The target is large subunit ribosomal protein L7A from Candidatus Fimimonas, or possibly one domain of it: MDNNTERTVVGKKQILRFTKANELKRIRIATDADADYVRAIVSVAKAHNVPVETEDTMEQIAHRYGIDVPCGAVGFLK

The starting binder is a nanobody of 123 residues: QVQLQESGGGLVQAGGSLRLSCTTSGLTSSINIMSWFRQAPGEEREFVGAIIVTWGITDYADSVKGRFTISRDNAKNTFYLQMNSLKTEDTAVYYCAADTRNRIYPGGDYEYWGQGTQVTVSS

Backbone model:
Amino acid sequence: MDNNTERTVVGKKQILRFTKANELKRIRIATDADADYVRAIVSVAKAHNVPVETEDTMEQIAHRYGIDVPCGAVGFLK
Amino acid sequence: QVQLQESGGGLVQAGGSLRLSCTTSGLTSSINIMSWFRQAPGEEREFVGAIIVTWGITDYADSVKGRFTISRDNAKNTFYLQMNSLKTEDTAVYYCAADTRNRIYPGGDYEYWGQGTQVTVSS
Repeated sequence: MDNNTERTVVGKKQILRFTKANELKRIRIATDADADYVRAIVSVAKAHNVPVETEDTMEQIAHRYGIDVPCGAVGFLK
Repeated sequence: QVQLQESGGGLVQAGGSLRLSCTTSGLTSSINIMSWFRQAPGEEREFVGAIIVTWGITDYADSVKGRFTISRDNAKNTFYLQMNSLKTEDTAVYYCAADTRNRIYPGGDYEYWGQGTQVTVSS
């Protein structure tokens, strides 16, 4: 779990909240997240100029950050 | 060398339709997002719409929703902006912009930009 040293928030609610507060430097959305989930996050990220990337699946995100259920997105704190 | 080339601009009467093309060449990676922007003289560049290629998700500015549609032809390395019910306020230079990194929104700074194509809507 080589990314566990970065400070993160996980999940749509947290990511939207921290994006609006300008506390995220980037967001990673799971490659297999559903379209409405992606649309909601990208819309707010765009309004706050927060880059959004897509590299990991929901299971890969969950494994990397020690979450028991599939996770659609992670935000990286400034 | 990566190039984006817009085409299909021109003069059209209000209420008419026009289809713009953005043809890509020289890419070593797949495009993850492609966006259309427009700029009228003396104004700032304005977001028109985007397609997030992985999911086929499109997003549009409120001023063009229901009138403009973005689509893609993978076989021709070409993206389209179909513009229907054109208004005089749609007059502008239209630009395509694209990003090939693992980013689906590059934070306002697109990796590649086209040179623009003029669209003029007469009353």

The site comprises a helical face of the target, bearing Ala35, Val38, Arg39, Val42, Ala45 and Lys46, and its neighbours Ile29 to Thr31, Ala33, Asp34, Val50 and Val52 to Thr54. The binder's CDR2 lies mainly against the helix, while CDR3 makes backbone hydrogen bonds to the target's Val52 and Thr54. Numbering is sequential along each chain, not by an antibody scheme, and all substitutions are in the binder. Every structure and every effect on binding described here is computed, not measured.

In the first round, aspartate in place of Ile57, with histidine in place of Tyr105, is predicted to destabilize the complex greatly. Ile57 in CDR2 rests on the target's Ala35, Val38 and Arg39, and Tyr105 in CDR3 on its Lys46. The variant has no reliable pose, but a charge on that largely nonpolar patch is a plausible cause.

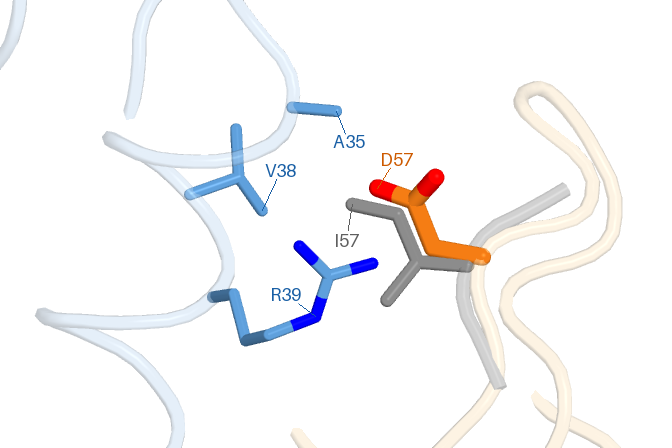
Aspartate in place of Ile57, overlaid on the earlier pose near Ala35, Val38 and Arg39, with the old side chain gray, the new one orange and target residues blue. The close-ups each come from a single predicted structure, whose polar contacts are dashed; only those that persist from model to model count as bonds in the text.

With leucine in place of Tyr105 and methionine in place of Tyr110, predicted binding improves over the running best. Position 105 moves from the target's Lys46 to its Val52, a natural hydrophobic partner for leucine, although the binder's Ile57 loses touch with Ala35. Neither residue at 110 makes lasting contact, so leucine is the likelier, unproven contributor. Both substitutions are carried forward.

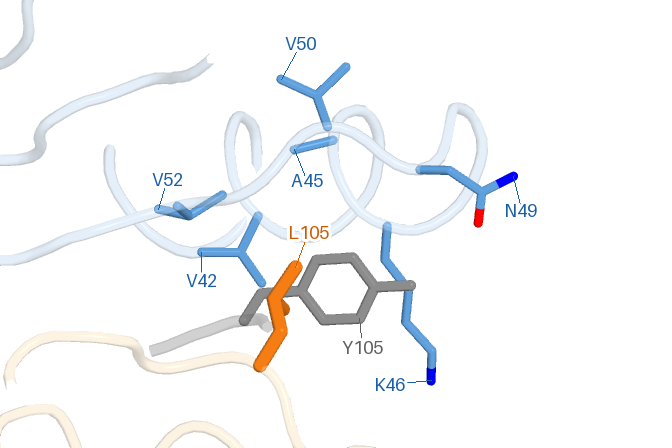
Leucine in place of Tyr105, with the target's Val42, Lys46 and Val52.

Glutamate in place of Ile57, together with histidine in place of Asn102, sharply reduces predicted binding. The isoleucine lies on the target's Val38 and Arg39, and the asparagine in CDR3 pairs backbone to backbone with its Thr54. No dependable pose emerges, so the nearby arginine does not seem enough to accommodate an acid.

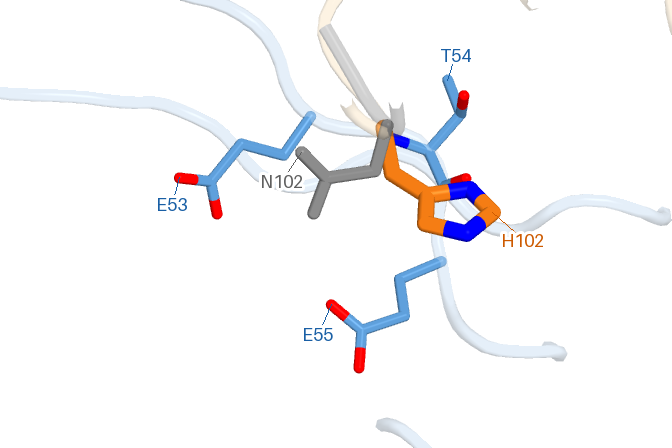
Histidine in place of Asn102, with the target's Glu53, Thr54 and Glu55.

Arginine in place of the binder's Thr54 and leucine in place of Ile104 are expected to make the design far superior to the running best. In CDR2, the threonine only grazes the target's Thr31, whereas the longer arginine packs against it. In CDR3, leucine keeps the backbone bond to the target's Val52 and the packing on Val52 and Thr54, and adds Glu53. Either closer fit could explain the gain, and both are retained.

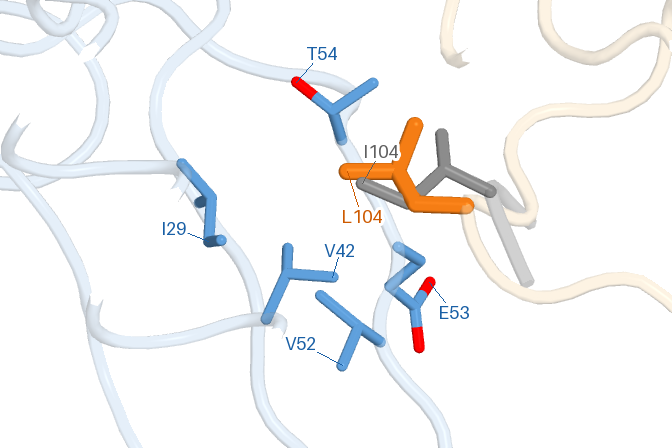
Leucine in place of Ile104, with the target's Ile29, Val42, Val52, Glu53 and Thr54.

The variant with serine in place of Ile57 and methionine in place of Asp59 looks, in the model, like a much worse binder. Serine hydrogen-bonds to the backbone of the target's Ala35 but leaves Val38. Methionine reaches Val42 at the cost of the CDR2 aspartate's salt bridge to Lys46. New packing on that lysine by the binder's Phe47 and Pro106 apparently cannot compensate.

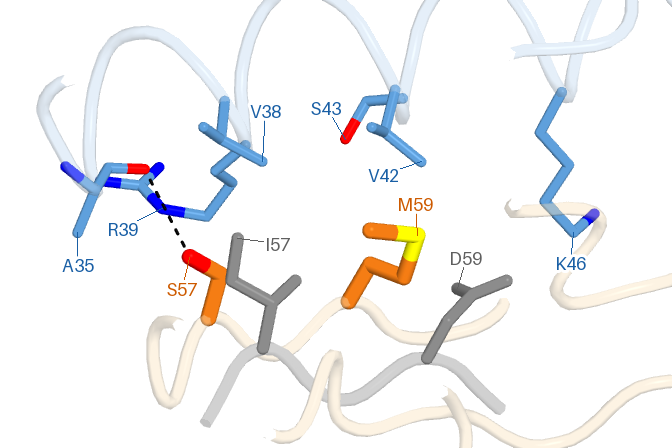
Serine in place of Ile57 and methionine in place of Asp59, with the target's Ala35, Val38, Arg39, Val42 and Lys46.

Glutamate in place of Ile57, now with glycine in place of Asn102, strongly destabilizes the modelled complex. Without a trustworthy pose, the fate of the contacts with the target's Val38, Arg39 and Thr54 is unknown. Glutamate has now fared badly with two different partners, which casts suspicion on it.

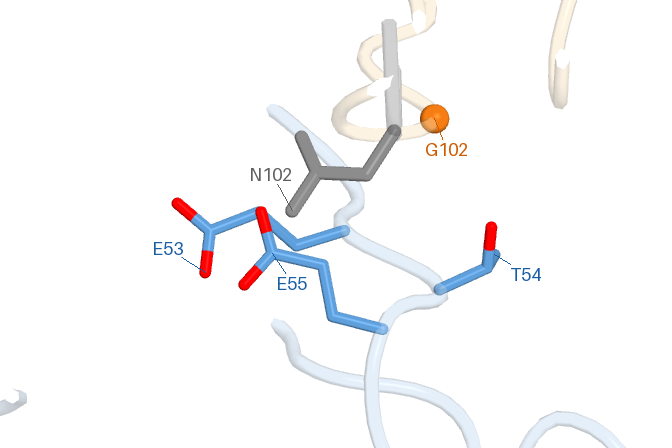
Glycine in place of Asn102, with the target's Glu53, Thr54 and Glu55.

With glycine in place of Ile52 and threonine in place of Trp55, computed binding deteriorates severely. These CDR2 residues cover much of the site: Ile52 sits on the target's Val42, while Trp55 touches Ile29, Thr31, Ala35, Val38 and Thr54 and hydrogen-bonds to the Ala33 backbone. The variant cannot be placed with confidence, presumably because so much nonpolar surface is gone.

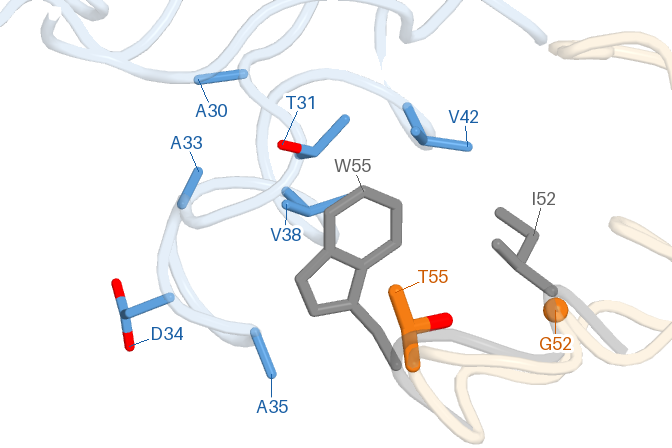
Threonine in place of Trp55 and glycine in place of Ile52, overlaid on the earlier pose near the target's Thr31, Ala33, Ala35, Val38 and Val42.

Leucine in place of Ile57, with valine in place of Leu105, reduces predicted binding. Both positions keep their target partners, Val38 and Arg39 for the first and Lys46 and Val52 for the second. Elsewhere, the binder's Leu104 gains Val42 and its Asp59 packs less on Lys46. The contacts do not clearly explain the decline.

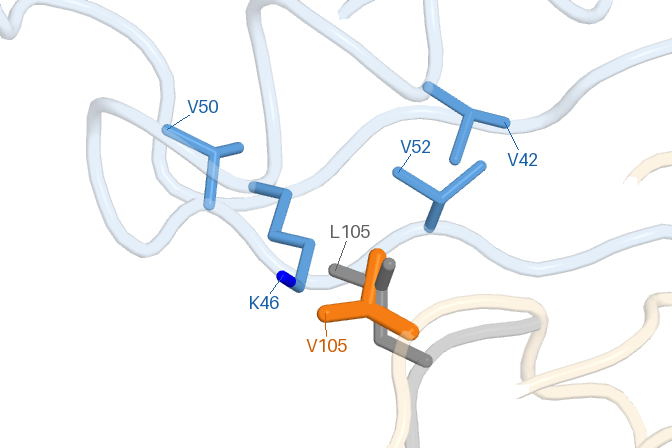
Valine in place of Leu105, with the target's Val42, Lys46, Val50 and Val52.

Tryptophan in place of Ile52 and asparagine in place of Arg54 are predicted to leave the binder far inferior to the running best. Tryptophan still meets the target's Val42, while asparagine exchanges packing on Thr31 for a bond to its backbone. The binder's Phe47 displaces Asp59 in packing on Lys46, and its Ile57 regains Ala35, hinting that the bulky ring shifts CDR2.

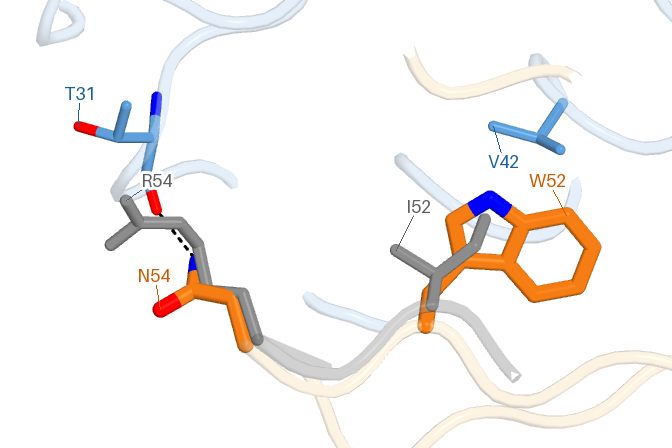
Tryptophan in place of Ile52 and asparagine in place of Arg54, with the target's Thr31 and Val42.

The variant with glycine in place of Asn102 and glutamate in place of Gly108 looks like a better binder in the prediction. The backbone bond to the target's Thr54 needs no side chain and survives, while position 108 has no persistent contact before or after. The binder's Leu104 now also reaches Ile29 and Val42, perhaps because glycine lets CDR3 settle differently. Both substitutions are kept, which further implicates glutamate at 57 in the sixth round.

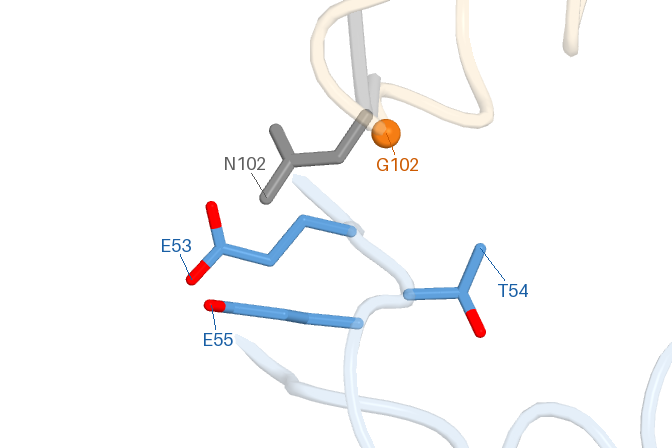
Glycine in place of Asn102, with the target's Glu53, Thr54 and Glu55.

Phenylalanine in place of Arg54, with alanine in place of Asp59, is computed to destabilize the complex greatly. Arginine packs on the target's Thr31 and aspartate pairs with its Lys46. Alanine cannot form that salt bridge, but with no credible pose the two effects cannot be separated.

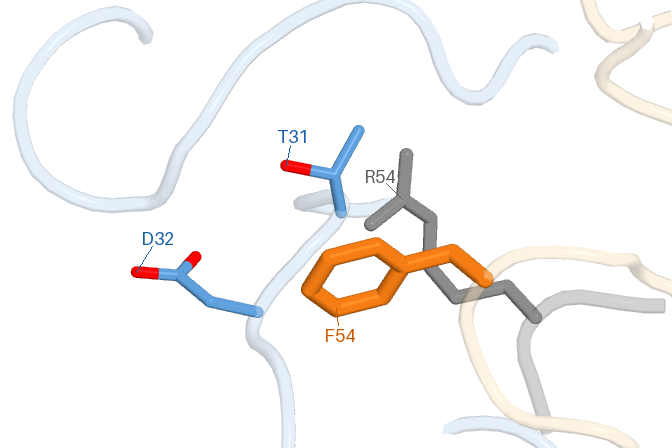
Phenylalanine in place of Arg54, with the target's Thr31 and Asp32.

With valine in place of Ile52 and histidine in place of Arg54, predicted binding falls far below the running best. Valine, one carbon smaller, no longer holds the target's Val42, which the binder's Leu105 picks up. Histidine, like asparagine earlier, bonds to the Thr31 backbone instead of packing on that residue, and again the bond brings no rescue.

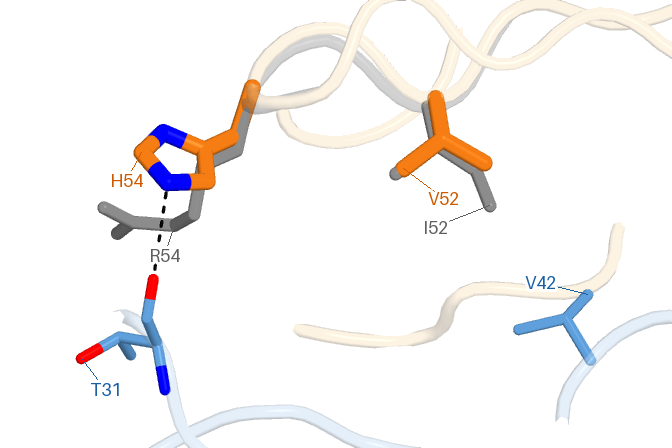
Histidine in place of Arg54 and valine in place of Ile52, with the target's Thr31 and Val42.

Methionine in place of Ile52, with glutamine in place of Arg103, reduces modelled binding. Methionine keeps the target's Val42 and adds Val38, and position 103 in CDR3 only brushes Val52 and Glu53 either way. The binder's Ile57 regains Ala35, but its Leu104 loses Ile29 and Val42, so gains in CDR2 may come at the expense of CDR3.

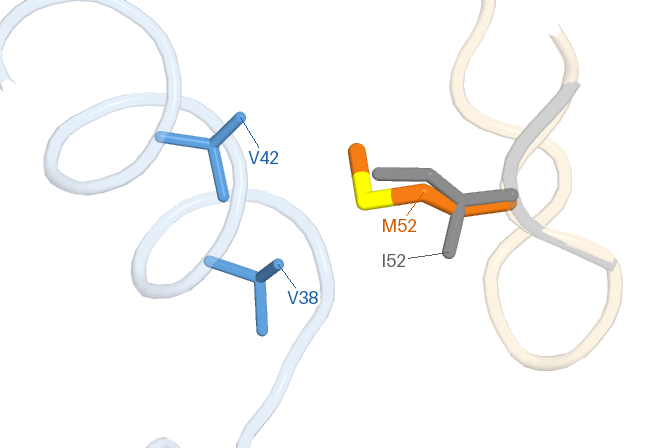
Methionine in place of Ile52, with the target's Val38 and Val42.

Restoring asparagine in place of Gly102 and tyrosine in place of Leu105 is expected to make the binder far inferior. The backbone bond to the target's Thr54 persists, but tyrosine abandons Lys46 and Val52 for Pro51, and the binder's Leu104 loses Ile29. This supports both earlier substitutions without isolating either.

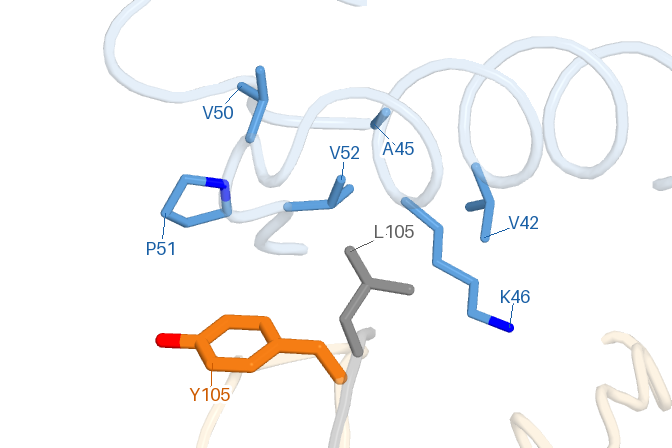
Tyrosine in place of Leu105, with the target's Lys46, Pro51 and Val52.

The variant with aspartate in place of Ile57 and glutamate in place of Asp59 looks like a much worse binder in the model, and its pose is unresolved. Glutamate preserves the charge that pairs with the target's Lys46, so the acid replacing isoleucine over Val38 and Arg39 is the stronger suspect.

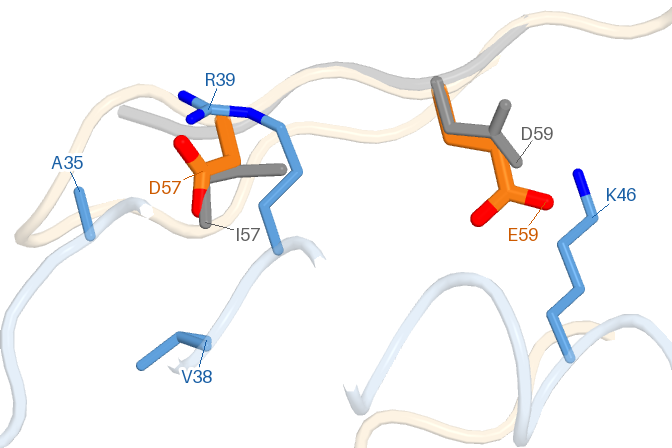
Aspartate in place of Ile57 and glutamate in place of Asp59, overlaid on the earlier pose near the target's Val38, Arg39 and Lys46.

Isoleucine in place of both Leu104 and Leu105 is predicted to destabilize the complex. Position 104 keeps its backbone bond and its packing on the target's Val42 and Val52, but loses Ile29, Glu53 and Thr54. Position 105 adds Ala45, while the binder's Ile57 gains Ala35 and its Trp55 leaves the target's Thr54. Branching nearer the backbone probably shortens the reach of position 104.

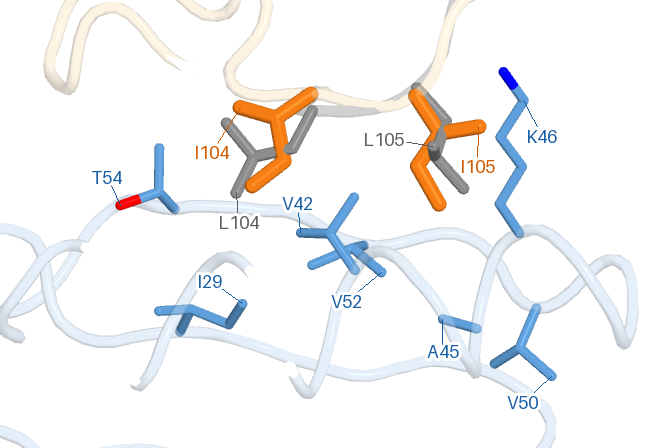
Isoleucine in place of Leu104 and Leu105, with the target's Ile29, Val42, Ala45, Lys46, Val52 and Thr54.

With valine in place of Ile52 and aspartate in place of Ile57, computed binding deteriorates sharply. The two isoleucines cover the target's Val42, Val38 and Arg39, and without them no convincing pose is found, as with every acid tried at 57.

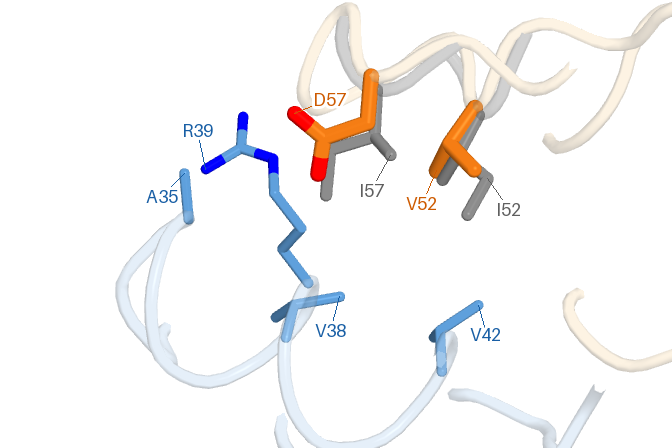
Aspartate in place of Ile57 and valine in place of Ile52, overlaid on the earlier pose near the target's Val38, Arg39 and Val42.

The best design overall comes from the tenth round and carries Arg54, Gly102, Leu104, Leu105, Glu108 and Met110. It has a confidently modelled interface and is predicted to bind far better than the starting nanobody. Its sequence is: QVQLQESGGGLVQAGGSLRLSCTTSGLTSSINIMSWFRQAPGEEREFVGAIIVRWGITDYADSVKGRFTISRDNAKNTFYLQMNSLKTEDTAVYYCAADTRGRLLPGEDMEYWGQGTQVTVSS

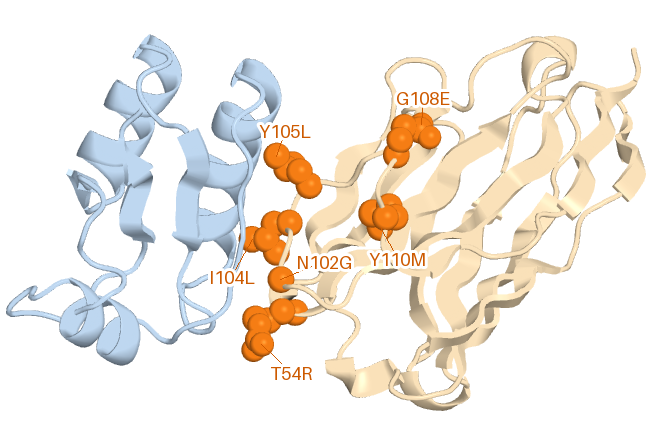
The final complex, with the target pale blue, the binder pale orange and side chains that differ from the start as orange spheres.

Although paired substitutions leave individual credit uncertain, the predictions favor close nonpolar packing secured by a few polar bonds. In CDR2, they favor isoleucine at 52 on the target's Val42, arginine at 54 against Thr31, tryptophan at 55 across Thr31, Ala35, Val38 and Thr54, isoleucine at 57 on Val38 and Arg39, and aspartate at 59 paired with Lys46. In CDR3, they favor glycine at 102 and leucine at 104, whose backbones bond to the target's Thr54 and Val52, with the leucine reaching Ile29 and Val42. A second leucine at 105 spans Lys46 and Val52. The predictions count against acids at 57, smaller or bulkier residues at 52, shrinking the tryptophan, removing the salt bridge, tyrosine or β-branched side chains in place of the two leucines, and trading packing for a lone hydrogen bond.